Q: The target is a tRNA adenosine deaminase-associated protein from Actinomycetes.

Target sequence: MSYFAVAAGREGDEWDAVEVDLDGVSDVEDAAEVMREAFPDADLTLLFVDADDEYLTVMRLDEGDGLRTFGSDAEYASQSRLGEALLGDLEPEDTDEIDTEDEESISARPTELDAEPVGEADVLGDLGVNGATLLALCAKEGMMPSDVVSEVAQALGFAEVLESATGA

Starting minibinder: SYYRLNYTWQFRMEDGKLYVELVDKDGVDVIEIVALRRDPDTGKITITFLANGDYDGLELDEYDLYYLNKFIRYAIAILKALN

Backbone model:
């Protein structure tokens, strides 16, 4: 499994971005600490994780606090250690109350057929990318996670610093 | 198939409806496949299969059907996010 992770921090009206290392991250709080260390003075910090070119994780801290997480495909993410670390504790909606005795038989894992967004789709809603728009970008045919990040960066106004940080 | 090579799947939000459609590379020809609507009073979701353009003559392959299935699953999340 491979991944690419970029943190973006805003202080006042100015954005900066830096690639970050998530090796050794075992849960969401470890990821939050990486975000805080990257931008200790930011009033808003975002983390974008592109995993296997297959799914996107978005994490957010406000003033270094109040962690909010969105994942575009929890089913695919469950197949890796990092995916479980970042998305494994997100509760599905009310589907958990479905009869679990029949599920003992097998967890079906059709690769692209059963995509499952989880977490807070409106994680960027107050910044101009509402939850429906973020979901639409993730679902669009031919959109890689890096393409989604680029669209978000453009909408939020940090596309240039993102490009500099990633060498694009 | 012809539609797979010349069209891409997308969805479009308009007037409280979510359309699942095929759009050609030039953005001129749109084939609306499915429309979804949530009733704001009851919360009930309606799926309408559309007969648009050459719908009766469409040749869709297995991957087109897989992609339509993905759109429908995401549509539930999108409709909840809209409301």
């Amino acid at each position: 499994m491979s991944y690419f992770a970029v943190a973006a921090g805003r202080e006042g009206d100015e954005w900066d971005a830096v690639e970050v290392d998530l090796d050794g991250v075992s849960d969401v709080e470890d990821a939050a600490e990486v975000m805080r260390e990257a931008f200790p003075d930011a009033d808003l910090t975002l983390l974008f994780v592109d995993a296997d070119d297959e799914y996107l994780t978005v994490m957010r801290l406000d003033e270094g606090d109040g962690l909010r997480t969105f994942g575009s495909d929890a089913e695919y993410a469950s197949q890796s250690r990092l995916g479980e670390a970042l998305l494994g504790d997100l509760e599905p909606e009310d589907t958990d109350e479905i009869d679990t005795e029949d599920e003992e038989s097998i967890s079906a894992r059709p690769t692209e057929l059963d995509a499952e967004p989880v977490g807070e789709a409106d994680v960027l809603g107050d910044l101009g990318v509402n939850g429906a728009t973020l979901l639409a970008l993730c679902a669009k045919e031919g959109m890689m996670p890096s393409d989604v990040v680029s669209e978000v960066a453009q909408a939020l106004g940090f596309a240039e610093v993102l490009e500099s940080a990633t060498g694009a | 198939s012809y539609y797979r090579l010349n069209y891409t799947w997308q969805f479009r939000m308009e007037d409280g409806k979510l359309y699942v459609e095929l759009v050609d590379k030039d953005g001129v020809d749109v084939i609306e496949i499915v429309a979804l609507r949530r009733d704001p009073d009851t919360g009930k979701i309606t799926i309408t299969f559309l007969a648009n353009g050459d719908y009766d003559g469409l040749e869709l392959d297995e991957y087109d059907l897989y992609y339509l299935n993905k759109f429908i699953r995401y549509a539930i999340a999108i409709l909840k996010a809209l409301n």

A: All structures and binding effects here are computed estimates that experiments would have to confirm.

Q: With the starting binder as the template, rank Tyr67 to Lys against it: which binds more strongly?

A: The template is predicted to bind more strongly. Tyr67, on the binder's helix, rests against target Glu141. Lysine might seem a natural partner for glutamate, but the design has no reliable docked position, suggesting that charge cannot replace the ring.

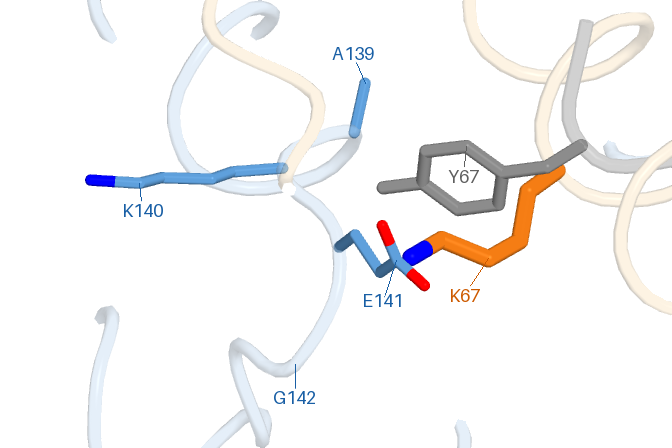
Tyr67 to Lys, overlaid on the template's pose near target Ala139 to Gly142, with the old side chain gray, the new one orange and the target blue. Only one of the repeated predictions is pictured each time, with dashes for its possible hydrogen bonds; the text counts only contacts that most of the models share.

Q: Where does Phe71 to Tyr land relative to the template?

A: Far above it in the predictions, so it becomes the template. On the binder's helix, Phe71 only grazes target Ala139. Tyrosine settles against that residue and hydrogen-bonds to the backbone of target Glu141, which binder Tyr63 now also touches. The added hydroxyl probably anchors the ring.

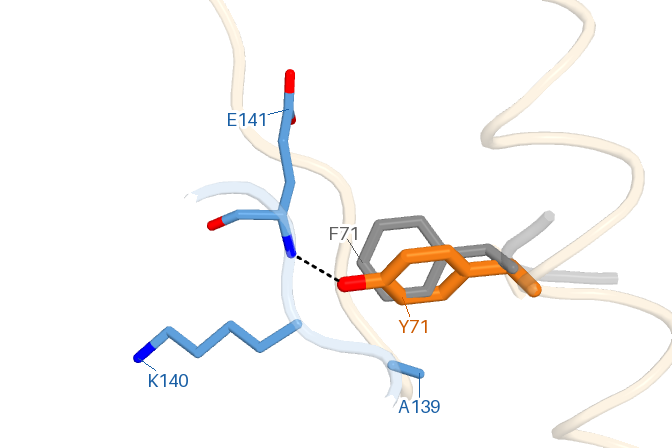
Phe71 to Tyr beside target Ala139, Lys140 and Glu141.

Q: What would you expect from Phe11 to Asp?

A: Expect much weaker binding. Phe11, on the binder's first strand, covers target Ala136 and Ala139, whereas aspartate hardly reaches Ala136. A short, charged side chain likely suits this nonpolar patch poorly.

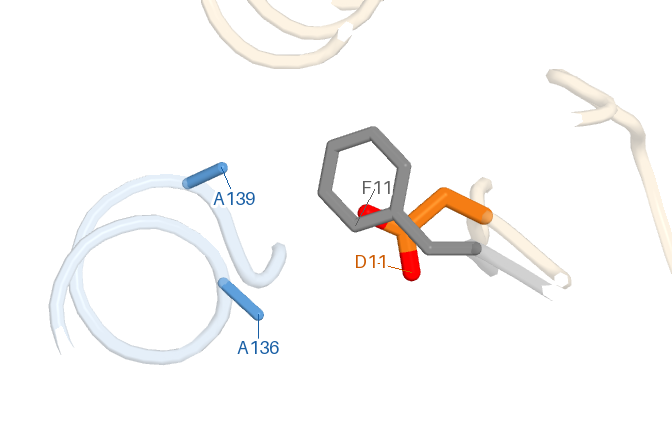
Phe11 to Asp beside target Ala136 and Ala139.

Q: Do Tyr63 to Phe and Ala77 to Ile together make the binder stick better?

A: No, they make predicted binding much worse. Both lie on the binder's helix. Without its hydroxyl, residue 63 loses its hydrogen bond and packing with target Glu141. The bulkier Ile77 touches target Pro117 as well as Leu135, and the binder shifts. Either the missing bond or crowding could be responsible.

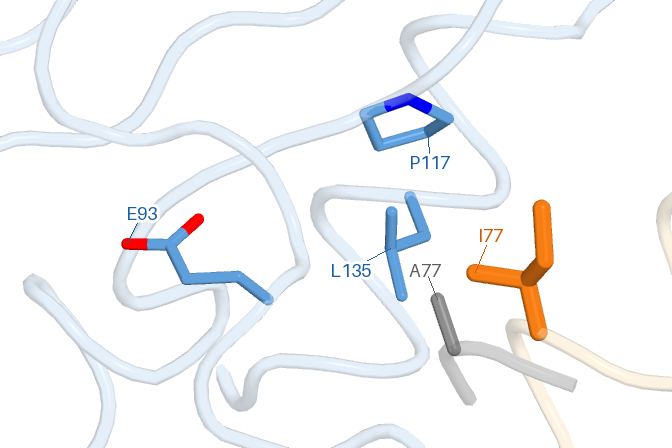
Ala77 to Ile among target Glu93, Pro117 and Leu135.

Q: True or false: Phe49 to Tyr weakens binding.

A: False, it is predicted to strengthen it, and this design becomes the template. Phe49, on the binder's fourth strand, has no stable target contact. Tyrosine lies against target Thr100 and Ile106, and its backbone pairs with that of Glu101. The binder repositions, its Lys44 forming a salt bridge with target Asp99 and its Ile45 a backbone bond with target Glu97. The more polar ring may help the two chains align here.

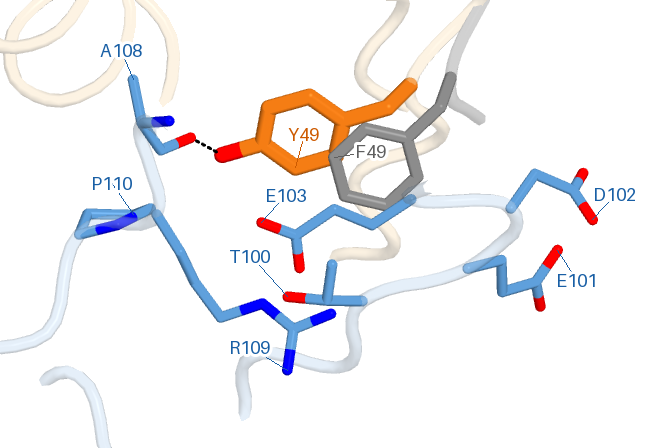
Phe49 to Tyr near target Thr100 to Glu103, with the old binder overlaid on the new pose.

Q: Does Asn69 to Val undermine what the template does well?

A: Yes, severely, in the predictions. Asn69, on the binder's helix, only brushes target Arg109 and Ala108, yet the valine design finds no dependable placement. Those light contacts don't explain the loss, though valine's lack of polarity and poor fit to helices may contribute.

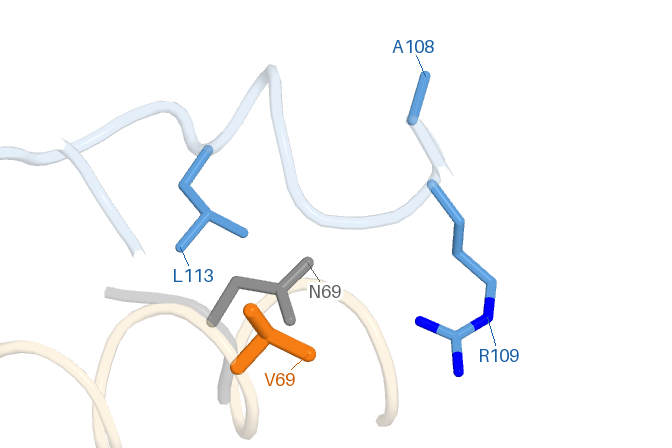
Asn69 to Val near target Ala108, Arg109 and Leu113.

Q: Which binds more strongly, the template or a design with Tyr49 to Thr and Tyr71 to Gln?

A: The template, by a wide computed margin. Thr49 loses the tyrosine's hold on target Thr100, Glu101 and Ile106. Gln71 hydrogen-bonds to the backbone of target Ala139, but gives up the ring's packing and the bond to Glu141. The binder also moves. Both rings may matter, but their effects cannot be separated here.

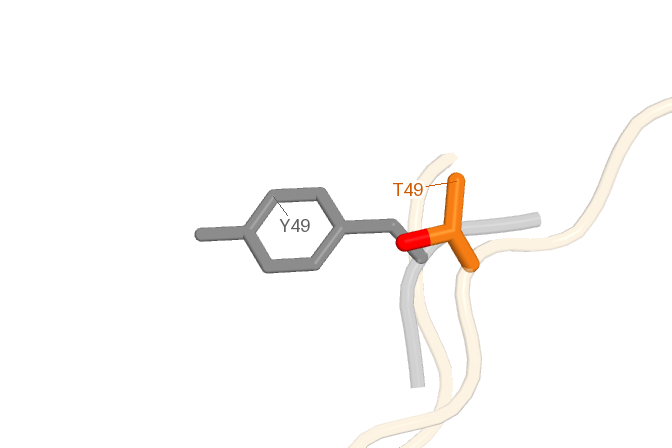
Tyr49 to Thr, with the old binder overlaid on the new pose and no target residue close enough to draw.

Q: Where does Ile78 to Met land?

A: Below the template in predicted binding. Both side chains reach from the binder's helix to target Ala132, Leu135 and Ala136, though binder Tyr49 loses its backbone bond to target Glu101. The local contacts don't explain the drop; perhaps the stiffer, branched isoleucine fits more snugly.

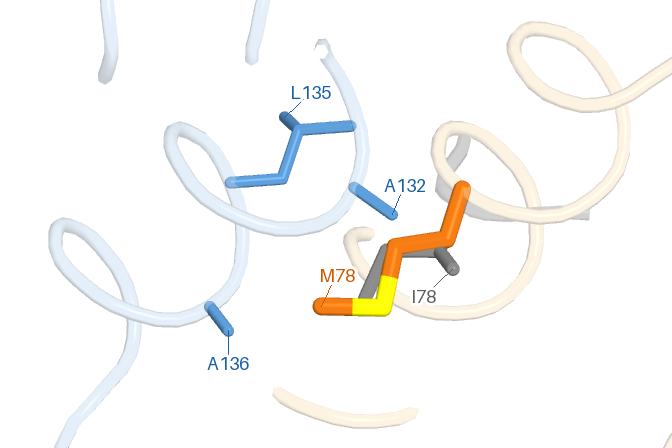
Ile78 to Met against target Ala132, Leu135 and Ala136.

Q: What would you expect from Thr46 to Ile with Ile72 to Met?

A: Expect far weaker binding. On the binder's fourth strand, residue 46 keeps target Glu101 and adds Asp99, while helix residue 72 still touches target Pro110. Some contacts appear elsewhere, but binder Lys44 loses its salt bridge to Asp99, and Phe11 leaves target Ala136. A greasy isoleucine between acidic residues may be unfavorable, although the methionine could also be responsible.

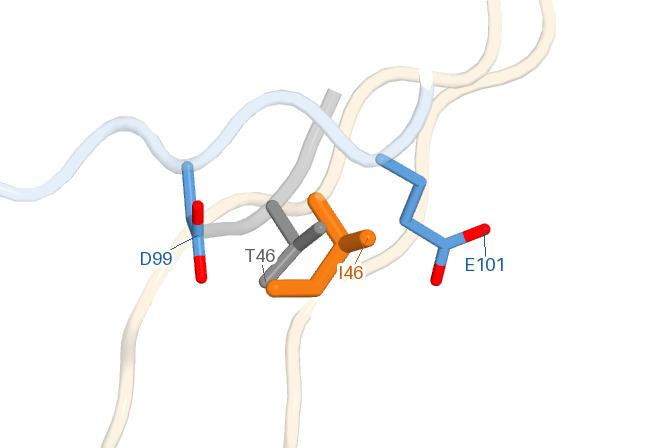
Thr46 to Ile beside target Asp99 and Glu101.

Q: Does pairing Tyr66 to Phe with Ile78 to Val improve binding?

A: No, modelled binding is much worse, and no convincing complex emerges. In the template's helix, Tyr66 has no lasting target contact, while Ile78 meets target Ala132, Leu135 and Ala136. The shorter valine may underfill that patch, but neither change is tested alone.

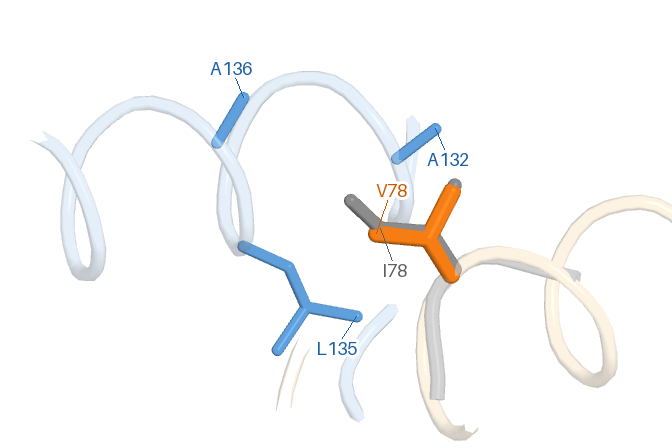
Ile78 to Val near target Ala132, Leu135 and Ala136.

Q: True or false: Leu60 to Phe with Tyr67 to Lys makes a weaker binder.

A: True, it is predicted to be far weaker, and its placement is uncertain. Leu60, in a binder loop, only skims target Ile106, while Tyr67 leans on target Glu141. Lys67 alone hurts an earlier template, so it plausibly contributes, but the share due to Phe60 is unknown.

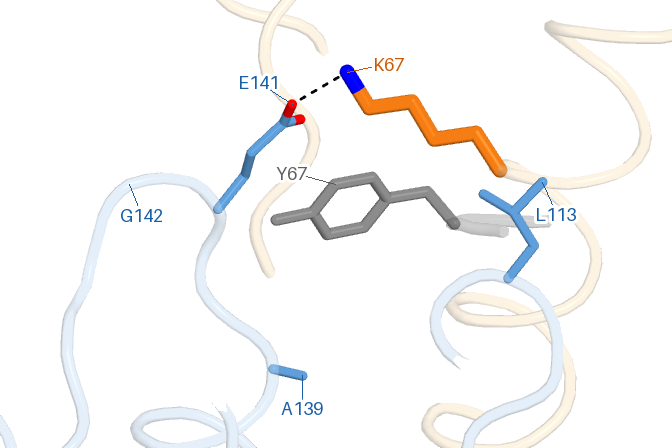
Tyr67 to Lys near target Leu113, Ala139, Glu141 and Gly142.

Q: Does Tyr49 to Arg undermine the template?

A: Yes, predicted binding falls. Arginine trades the contacts with target Thr100, Glu101 and Ile106 for a glancing touch on Glu103, and binder Phe11, Tyr67 and Lys70 lose contacts too. Acidic as this stretch of the target is, it seems to prefer tyrosine to a positive charge here.

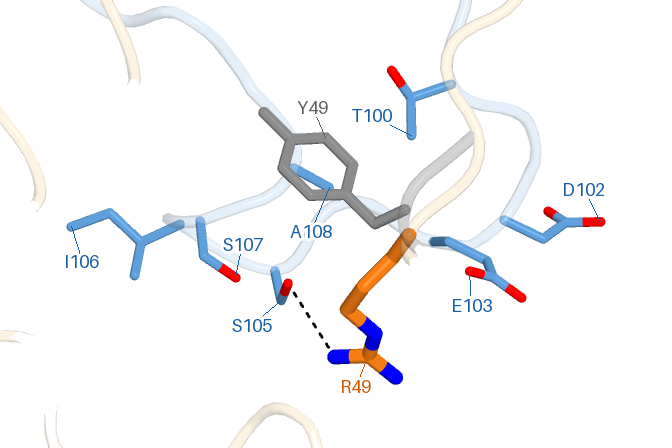
Tyr49 to Arg near target Thr100, Asp102, Glu103 and Ile106.

Q: How does Leu65 to Glu with Tyr74 to Phe rank against the template?

A: This design appears stronger in the predictions and becomes the template. Both changes are on the binder's helix. Glu65 gives up leucine's contact with target Ala108. Phe74 touches target Ser72 instead of hydrogen-bonding to its backbone, and stays against Pro117, Leu135, Cys138 and Ala139. That largely nonpolar pocket may suit phenylalanine, and glutamate may be comfortable in solvent, but the contacts show no clear gain and neither change can take sole credit.

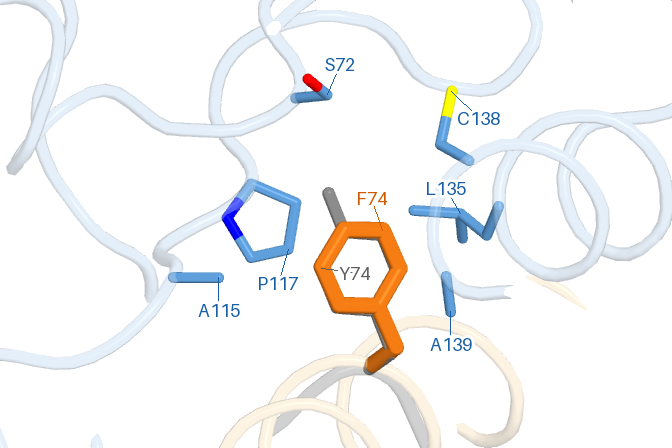
Tyr74 to Phe among target Ser72, Pro117, Leu135, Cys138 and Ala139.

Q: Where does Phe11 to Ile land?

A: Far below the template, as modelled. Phenylalanine spans target Ala136 and Ala139, while isoleucine scarcely meets Ala139. Binder Tyr63 also loses its hydrogen bond to target Glu141, and Tyr67 its packing there. Since aspartate fares badly too, this position probably needs the ring's reach and shape as well as nonpolar character.

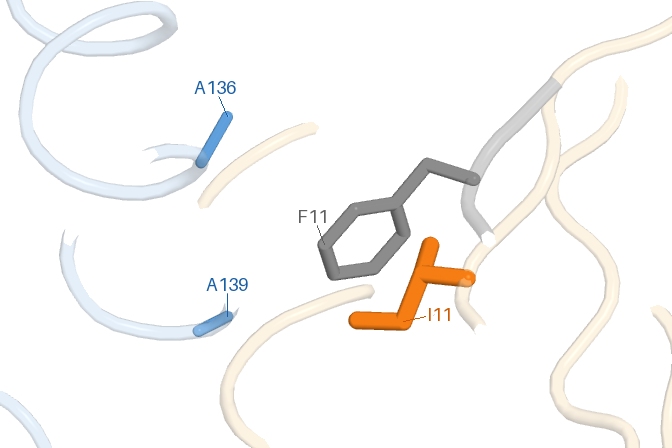
Phe11 to Ile beside target Ala136 and Ala139.

Q: What would you expect from Phe74 to Tyr with Ala77 to Ser?

A: Expect a large loss of binding. Tyr74 regains the backbone bond to target Ser72, and Ser77 touches target Leu135 just as alanine does, so the contacts offer little explanation. Burying extra hydroxyls beside a leucine may be costly, but the cost cannot be assigned to either change.

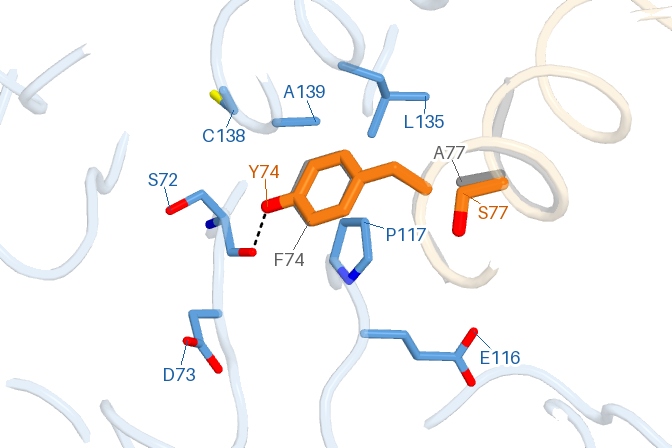
Phe74 to Tyr and Ala77 to Ser near target Ser72, Pro117, Leu135 and Cys138.

Q: Which design is best overall?

A: The one carrying Phe49 to Tyr, Leu65 to Glu, Phe71 to Tyr and Tyr74 to Phe. It is predicted to bind far better than the start, with a confidently modelled interface.

Its sequence: SYYRLNYTWQFRMEDGKLYVELVDKDGVDVIEIVALRRDPDTGKITITYLANGDYDGLELDEYDEYYLNKYIRFAIAILKALN

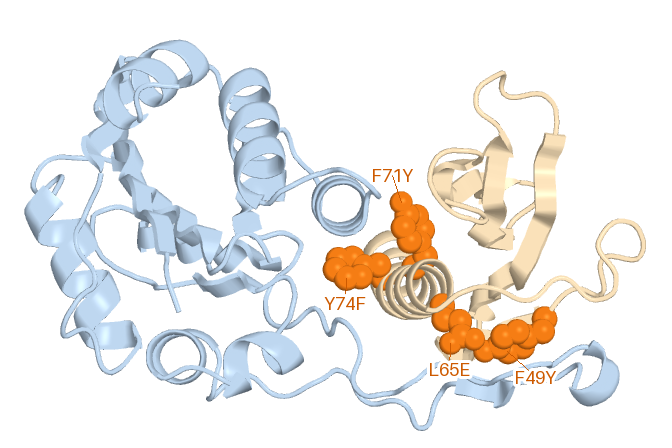
The whole final complex, with the target pale blue, the binder pale orange and side chains that differ from the start as orange spheres.

Q: What does this target want from a binder?

A: The predictions favor nonpolar cover for the target helix bearing Ala132, Leu135, Ala136 and Ala139. The binder supplies it with a phenylalanine ring at 11, a branched isoleucine at 78, an aromatic ring at 74 and a small alanine at 77. The preferences for Phe74 and Ala77, like that for Glu65, rest only on paired changes.

Around target Glu141, they favor binder tyrosines: Tyr71 bonding to the backbone, Tyr67 packing alongside, and probably Tyr63 adding a hydrogen bond. Along target Glu97 to Glu101, they favor backbone pairing with the binder's fourth strand through Ile45 and Ile47, with Tyr49 resting on target Thr100 and Ile106. Binder Asn69 is also worth keeping, and in the best design it hydrogen-bonds to target Asp114.

On the binder, the predictions argue against aspartate or isoleucine at 11, valine at 69, methionine at 78, and trading the tyrosines at 49 or 67 for positive charges simply because the target nearby is acidic.